# Fitting an antibody to the surface of HPr

The binder covers a mostly helical surface on an HPr family phosphocarrier protein from Bacillaceae. Nonpolar side chains, an asparagine and a tyrosine project from the helices, while neighboring strands and loops supply charged groups. The binder is an antibody Fv, made of heavy and light variable domains. All structures here are modeled, so every effect on binding is a prediction rather than a measurement.

Target sequence: MEIQKSFCVREGNFNVQNILELIQLNSSFDCEVYVKKLDKLINAKSILGTMNLFIYLRSGEEFTMILNGEDAEYAEKQITKFFEKHMSVTSTLFMG

Starting antibody: VH: QVQLQQSGAELVRPGASVTLSCKASGYTSNPALMHWVKQTPVHGLEWIGTIIPVLGTTAYNQKFKGKAILTAGKSSSTAYMELRSLTSEDSAVYYCTGVFNADIYWGQGTLVTVSA VL: DVVMTQTPLSLPVSLGDQASISCRSSQSLLDGDEIIYLHWYLQKPGQSPNLLIYKTSDRASGVPDRFSGSGSGTDFTLKISRVEAEDLGVYFCSQENPLSSTFGGGTKLEIK

Structure prediction before any mutation:
């Protein structure tokens, strides 16, 4: 099962600890978790790739999460809650 | 309010080692990553290496492997660079530069002079 | 390794002139699986480099809108619409990924 969901950064300046917690959350799922930005597909379970992407995101930038696996629906809900609660990131467009 | 404060100028003899420091200060966060850069008139700006302070992960320019060693004091927000077996070719200004809150900051530079 | 080539090496101007500086990478920044960023810096005499433009076109905080950056792939340009005295110095482009950085050779912007 593949889910694609678009997000917008409402406030940039992400705390490194929140990025690491996001990576830990992503890694807890069995599904593949990717971020698409600038026509590149970044493994969102990868510390280096995910940090490089998120440390430079600013308010108003958009990106797409791509989730592929049996627990993709559960993962999408958990990731969306984490973004909204801890990172000021909200969904903009659902592409599934 | 984020500043990178580097240690003071060094006058050292050939064959010695020196450790330079770069302290991040600000209200809320440590740098996500820190680069070290050498500047000379002949070579311009040369990347030496990078450290991710929270993880301690490092990568080096092949030219500087064995010359430079990068470490971080995670709780003190300080990155360090040791330069080993100094020669006159190591005389330069050395910068730290880091990423904070989607911005890039540079330290003021440290002059290292290697003189017999 | 990636080589960043800047042209011109020296750019003499009169105050009020438009200036344009080119930066070319030996490999496309669109290649590979990692995101690679391009930045521009100004180094004034006796100072460290200061960020002007990051991520090709985003102005750093406090940078006037007379500075603009553009480009993609291998070719990047920094433009200054009206040169002021405070703009004089050496301009550097750089390319960056999470564990490496590469700098151009610099372009000295100076008075004719």
């Amino acid at each position: 099962m593949e889910i694609q969901k678009s997000f917008c950064v409402r406030e940039g300046n992400f705390n490194v600890q929140n990025i690491l917690e996001l990576i830990q959350l992503n890694s807890s799922f069995d599904c593949e978790v990717y971020v698409k930005k600038l026509d590149k597909l970044i493994n969102a379970k990868s510390i280096l790739g995910t940090m490089n992407l998120f440390i430079y995101l600013r308010s108003g930038e958009e990106f797409t999460m791509i989730l592929n696996g049996e627990d993709a629906e559960y993962a999408e809900k958990q990731i969306t809650k984490f973004f909204e609660k801890h990172m000021s990131v909200t969904s903009t467009l659902f592409m599934g | 309010q984020v500043q990178l404060q580097q240690s003071g100028a060094e006058l050292v003899r050939p064959g010695a080692s020196v450790t330079l420091s770069c302290k991040a200060s600000g209200y809320t966060s440590n740098p996500a990553l820190m680069h070290w850069v050498k500047q000379t008139p002949v070579h311009g700006l040369e990347w030496i290496g990078t450290i991710i302070p929270v993880l301690g992960t490092t990568a080096y320019n092949q030219k500087f492997k064995g010359k430079a060693i990068l470490t971080a004091g995670k709780s003190s927000s300080t990155a360090y660079m040791e330069l080993r077996s100094l020669t006159s070719e190591d005389s330069a200004v050395y910068y730290c530069t880091g990423v904070f809150n989607a911005d890039i900051y540079w330290g003021q530079g440290t002059l290292v002079t290697v003189s017999a | 390794d990636v080589v960043m080539t800047q042209t011109p090496l020296s750019l003499p101007v009169s105050l009020g002139d438009q200036a344009s500086i080119s930066c070319r990478s030996s490999q496309s920044l669109l290649d590979g699986d990692e995101i690679i960023y391009l930045h521009w810096y100004l180094q004034k005499p006796g100072q460290s480099p200061n960020l002007l433009i990051y991520k090709t076109s985003d102005r750093a905080s406090g940078v006037p809108d007379r500075f603009s950056g553009s480009g993609s792939g291998t070719d990047f340009t920094l433009k200054i619409s009206r040169v002021e005295a405070e703009d004089l110095g050496v301009y550097f482009c750089s390319q960056e990924n999470p564990l490496s950085s590469t700098f151009g050779g610099g372009t000295k912007l100076e008075i004719k």

Antibody residues carry the prefix H: for the heavy chain or L: for the light chain, and target residues carry none. Numbering runs sequentially along each chain rather than following an antibody scheme. Each variant is made from, and compared with, the best design so far, called the reference.

In the starting complex, the heavy chain rests mainly on Ile55 and Tyr56. The light chain also meets Tyr56, reaches Leu48 and Asn52, offers backbone hydrogen bonds to Lys40, and forms salt bridges with Arg58 and Glu61.

## Around Asn52 and Tyr56

Variant 1, carrying L:Y37E and L:Y54F, looks like a step backward in predicted binding. L:Tyr37 lies against Tyr56 and hydrogen bonds to the backbone of Asn52, and glutamate keeps only the packing. Phenylalanine at L:54 still leans on Arg58 but has no hydroxyl to bond with it. L:Gly32 also loses its bond to Lys40. The missing hydrogen bonds plausibly explain the decline, although the two edits cannot be separated.

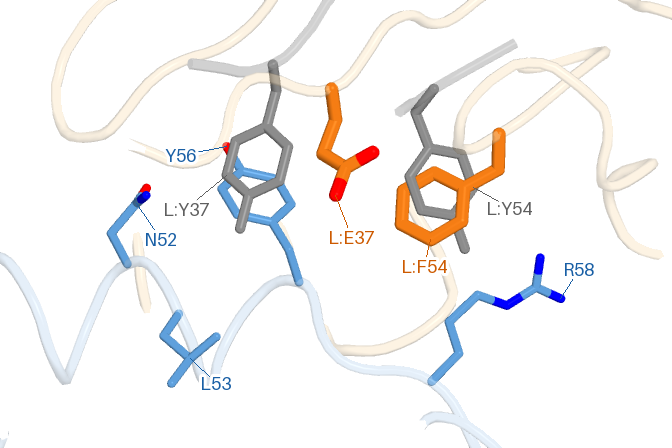
L:Y37E and L:Y54F beside Asn52, Tyr56 and Arg58, with old side chains gray, new ones orange and target residues blue. In every panel, a dashed line is a polar contact in that particular model; the text counts only contacts that most of the models share.

Once H:V99I and L:P98L are made, variant 2 is expected to grip the target more tightly than the reference does. Proline at L:98 touches only Asn52. Leucine also reaches the nonpolar Leu48 and Ile55, and its backbone hydrogen bonds to Asn52. Isoleucine at H:99 keeps the valine's contact with Tyr56 but gives up Ile55. Elsewhere, H:Val54 meets Val16, and Tyr56 trades some heavy-chain contacts for light-chain ones. Broader nonpolar packing is a likely cause, but the credit belongs to the pair. Both edits enter the reference.

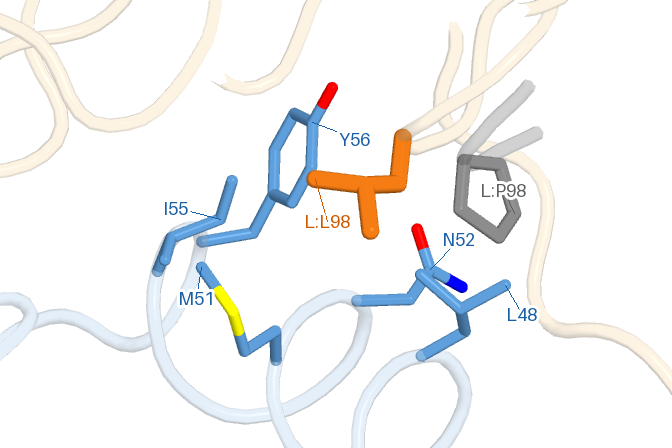
L:P98L with target residues Leu48, Met51, Asn52, Ile55 and Tyr56.

For binding to the target, combining H:H35F with L:I35L in variant 3 is predicted to be detrimental. H:His35 grazes Tyr56, whereas phenylalanine makes no lasting target contact. Leucine at L:35 retains the isoleucine's contacts with Lys37, Lys40, Ile42 and Asn52, and adds Leu38 and Leu53. However, L:Glu96 loses its hydrogen bond to Tyr56, and L:Leu30 and L:Gly32 lose theirs to Lys40 as L:Leu29 gains one. The polar losses may outweigh the added packing, and neither edit is kept.

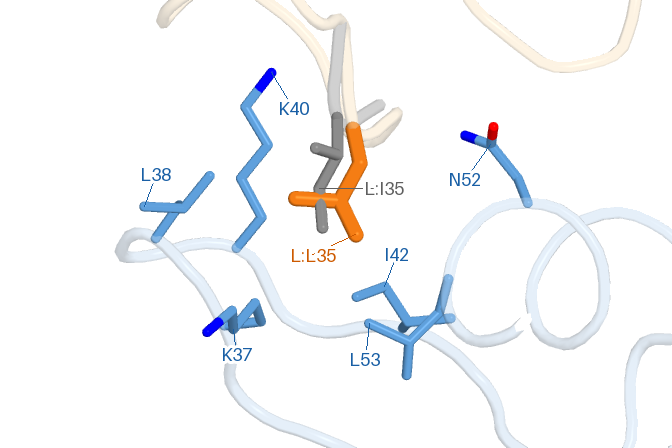
L:I35L among Lys37, Leu38, Lys40, Ile42, Asn52 and Leu53.

Swapped into the reference, H:I52W and L:L98S severely impair predicted binding in variant 4. H:Ile52 only brushes Leu48 and Met51, while L:Leu98 sits against Leu48, Asn52 and Ile55. The variant cannot be placed reliably on the target, so its contacts are unknown. Serine may remove useful nonpolar surface, tryptophan may be too bulky, or both.

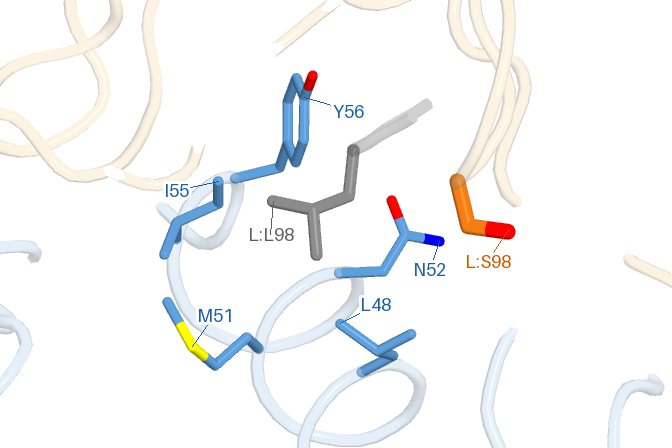
L:L98S, overlaid on the reference pose, near Leu48, Asn52 and Ile55.

## The charged borders and the neighbors of Tyr56

Variant 5, with L:D58Y, looks like a wash in the predictions, so the reference stands. In this reference, L:Asp58 sits close to the similarly negative Glu61. Tyrosine removes that pairing but makes only glancing contact. Nearby, L:Tyr54 gains a hydrogen bond to Arg58 and loses its packing against Tyr56. These gains and losses may simply cancel.

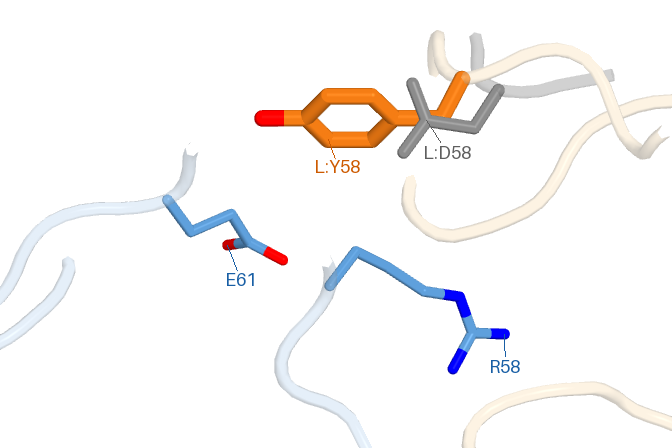
L:D58Y beside target residues Arg58 and Glu61.

With H:I99T and L:I35T in place, variant 6 is expected to hold the target far more loosely than the reference does. Threonine at H:99 contacts Ile55 instead of Tyr56. At L:35, the backbone bond to Asn52 survives, but packing against Lys37, Lys40 and Ile42 disappears. Threonine is branched like isoleucine, yet shorter and more polar, so it probably makes a poorer partner for Ile42 and the hydrocarbon stems of the lysines. Either edit could contribute, and both are discarded.

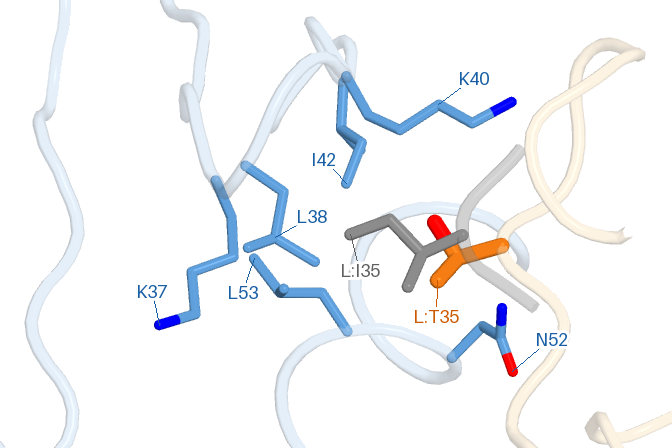
L:I35T with Lys37, Lys40, Ile42 and Asn52 of the target.

The computed effect of L:H39V on binding, in variant 7, is detrimental. L:His39 lightly touches Tyr56, and valine has no consistent contact with the target. Meanwhile, H:Leu55 gains packing against Leu20 and H:Ile99 against Ile55, so the contacts do not readily explain the decline. The histidine, which stays, may help support the antibody's own loops.

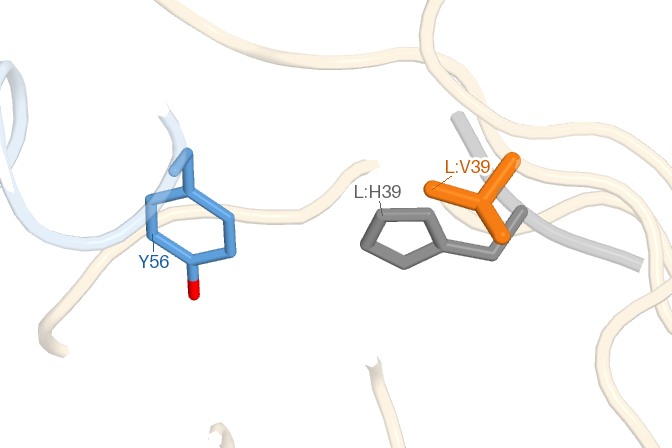
L:H39V shown with target residue Tyr56.

## Met51 and the strand surface

Introduced into the reference as variant 8, H:I52M boosts predicted binding. Isoleucine only skims Leu48 and Met51, whereas methionine settles against Met51. Its longer, unbranched side chain can probably bend toward a nonpolar surface that isoleucine hardly reaches. Around it, H:Leu55 picks up Leu20, H:Ile99 picks up Ile55, and the backbone of H:Ala102 bonds to Arg58. H:Leu33 leaves Ile55, and L:Asp58 is no longer close to Glu61. This edit joins the reference.

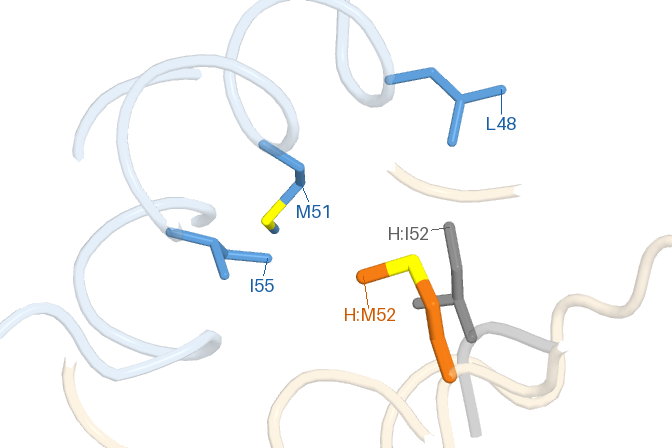
H:I52M beside Leu48, Met51 and Ile55.

Once L:I35L is made alone, variant 9 is expected to grip about as tightly as the reference, and isoleucine is retained. Leucine adds Leu38 and Leu53 but gives up Lys40, which also loses its bond from L:Gly32. The position appears to accept either nonpolar isomer. This points toward H:H35F as the liability in variant 3, although the reference has changed in between.

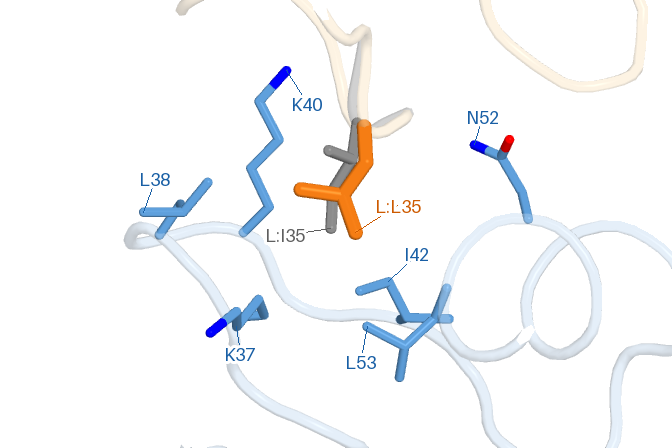
L:I35L with target residues Lys37, Leu38, Lys40, Ile42 and Leu53.

## The Val16 patch and Lys40

For target binding, the pairing of H:A32Y and H:L55R in variant 10 is predicted to be strongly detrimental. In the reference, H:Ala32 rests on Ile55, and H:Leu55 covers Val16 and Leu20. No dependable bound arrangement emerges for the variant. Tyrosine might crowd the alanine's site, and arginine would bring charge to a nonpolar patch, but neither explanation is tested separately.

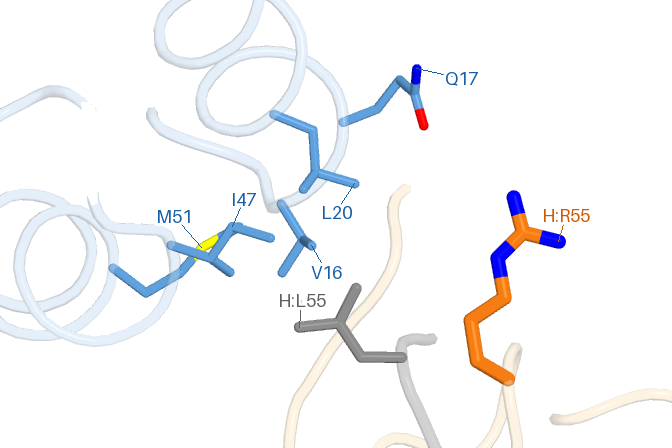
H:L55R, overlaid on the reference pose, near Val16, Gln17, Leu20, Ile47 and Met51.

Placed in the reference, L:L30N impairs modeled binding in variant 11. Leucine scarcely meets Lys40, while asparagine bonds to it through the backbone. In exchange, L:Leu29 and L:Glu34 lose their backbone bonds to that lysine. L:Asp58 also loses the salt bridge it makes with Arg58 in this reference and lies near Glu61 again. The local gain is apparently outweighed by losses elsewhere.

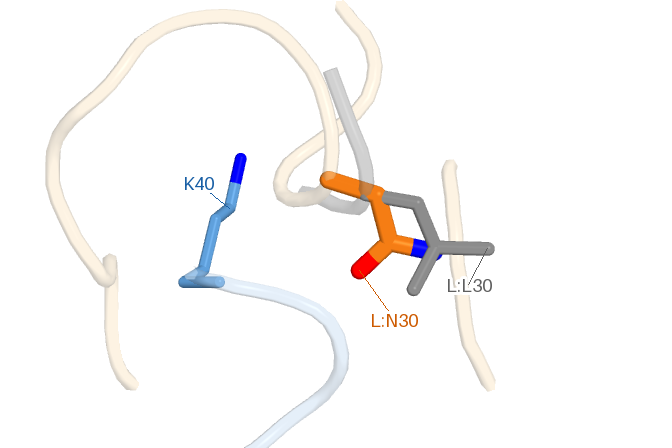
L:L30N next to target residue Lys40.

Variant 12, the H:A32V mutant, looks like a large step backward in predicted affinity. Valine keeps the alanine's contact with Ile55 and adds Val16. Across the interface, however, L:Tyr54 exchanges its packing and hydrogen bond with Tyr56 for a bond to Arg58, L:Leu29 releases Lys40, and L:Asp58 approaches Glu61. The branched side chain may act as a wedge that shifts the whole antibody, which would make its extra contact costly.

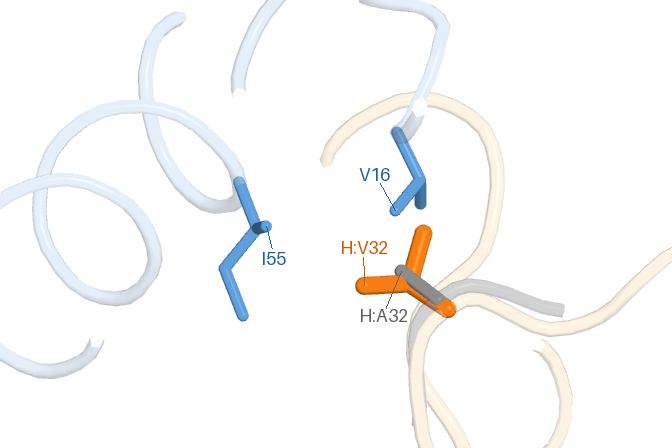
H:A32V with target residues Val16 and Ile55.

## The light-chain face, from Leu48 to its borders

Once L:L99W is made, variant 13 is expected to grip far more loosely than the reference does. Tryptophan contacts Leu48, as leucine does, and extends to Asn52, while H:Met52 gains Val16. But the adjacent L:Leu98 loses Leu48, and L:Leu29 loses its bond to Lys40. The large ring may displace its neighbor, although the contacts only partly explain so large a decline.

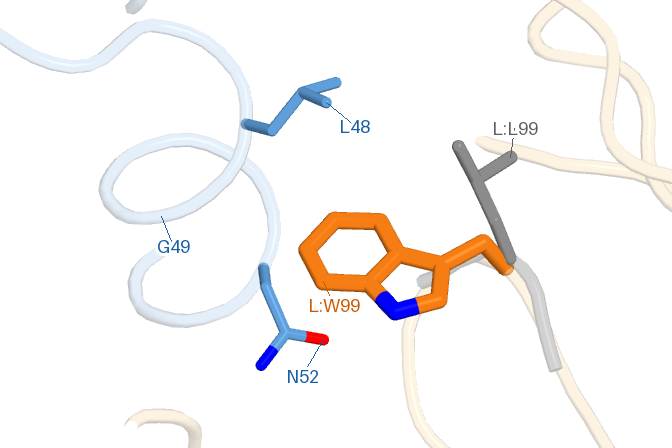
L:L99W beside Leu48, Gly49 and Asn52.

For binding, the framework edit L:Y54Q in variant 14 is computed to be detrimental. Tyrosine lies against both Tyr56 and Arg58 and hydrogen bonds to the Tyr56 backbone. Glutamine packs and bonds with Arg58 alone. That arginine in turn loses its links to H:Ala102 and L:Asp58, and new packing by H:Ala102 and L:Ile35 apparently fails to compensate. A ring tipped with a hydroxyl seems to suit this site, consistent with variant 1.

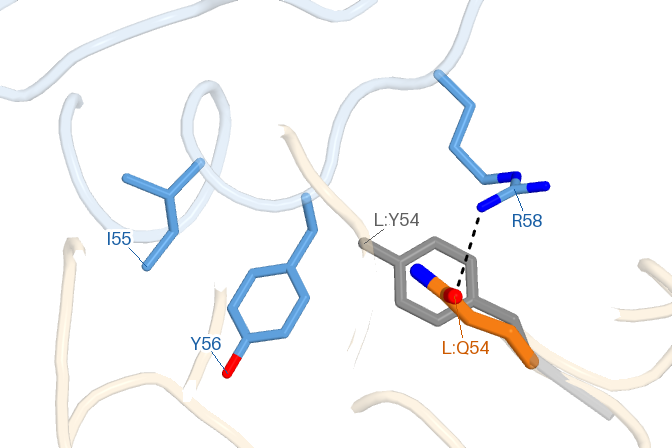
L:Y54Q with Ile55, Tyr56 and Arg58 of the target.

Swapped into the reference, L:L98D sharply impairs predicted binding in variant 15. Leucine here covers Leu48, Met51 and Asn52, and the aspartate variant yields no trustworthy complex to inspect. Burying a carboxylate against this largely nonpolar surface would probably strip away its water without supplying a countercharge. The result also makes serine a plausible contributor to the decline in variant 4.

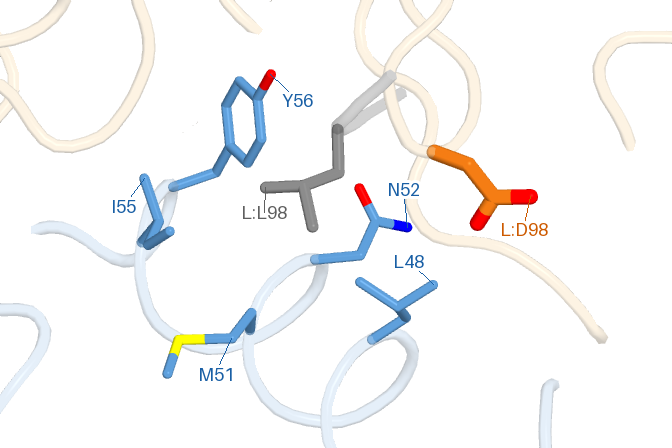
L:L98D, overlaid on the reference pose, near Leu48, Met51 and Asn52.

Variant 16, combining L:L29Q and L:L30Y, looks like an even trade in predicted binding and is not adopted. Glutamine preserves the backbone bond from L:29 to Lys40. Tyrosine at L:30 turns a faint contact with that lysine into another backbone bond, while L:Glu34 loses its own. Because the loop binds through its main chain, side chains can probably vary as long as the surrounding bonds are largely preserved.

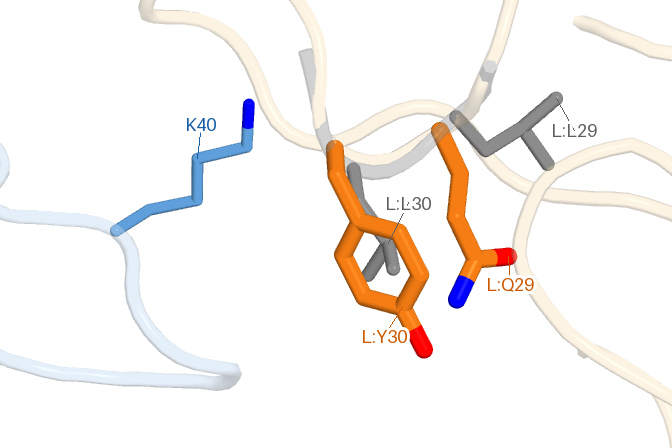
L:L29Q and L:L30Y beside target residue Lys40.

## The interface as a whole

The best design is variant 8, which carries H:I52M, H:V99I and L:P98L. It is predicted to bind far better than the starting antibody, and its interface is modeled with confidence.

Final antibody: VH: QVQLQQSGAELVRPGASVTLSCKASGYTSNPALMHWVKQTPVHGLEWIGTIMPVLGTTAYNQKFKGKAILTAGKSSSTAYMELRSLTSEDSAVYYCTGIFNADIYWGQGTLVTVSA VL: DVVMTQTPLSLPVSLGDQASISCRSSQSLLDGDEIIYLHWYLQKPGQSPNLLIYKTSDRASGVPDRFSGSGSGTDFTLKISRVEAEDLGVYFCSQENLLSSTFGGGTKLEIK

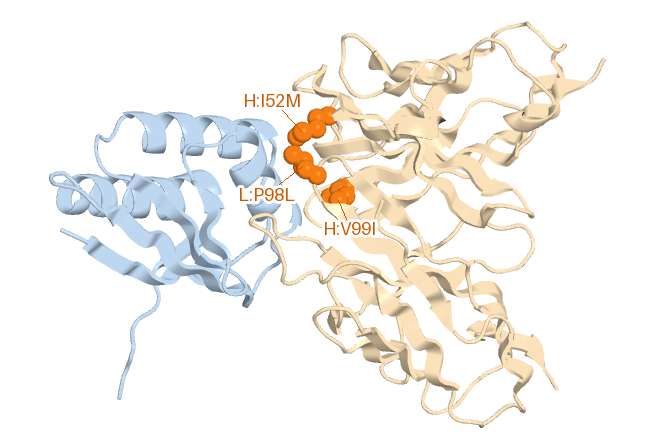
The final complex, with the target pale blue, the binder pale orange and side chains that differ from the start as orange spheres.

The predictions favor medium-sized nonpolar side chains over the target's helices: methionine at H:52 against Met51, leucines at L:98 and L:99 around Leu48, isoleucine at H:99 against Ile55 and Tyr56, and H:Val54 and H:Leu55 over the Val16 patch. Toward the strands, L:35 accepts isoleucine or leucine. At H:32, the small alanine is preferred.

The favored design also keeps a polar network. L:Tyr37 bonds to Asn52, while L:Tyr54, L:Lys55 and L:Glu96 bond to Tyr56. H:Asp103 and L:Asp58 pair with Arg58, L:Lys55 pairs with Glu61, and the backbone of the first light-chain loop holds Lys40.

The predictions argue against added bulk at H:32 or L:99, negative charge at L:98, glutamine at L:54, asparagine at L:30 and valine at L:39. With less certainty, because the evidence comes from paired edits, they also disfavor phenylalanine at H:35 and polar replacements at L:35, H:55 and H:99. Overall, they favor nonpolar packing that fits the available space and leaves the neighboring hydrogen bonds largely intact.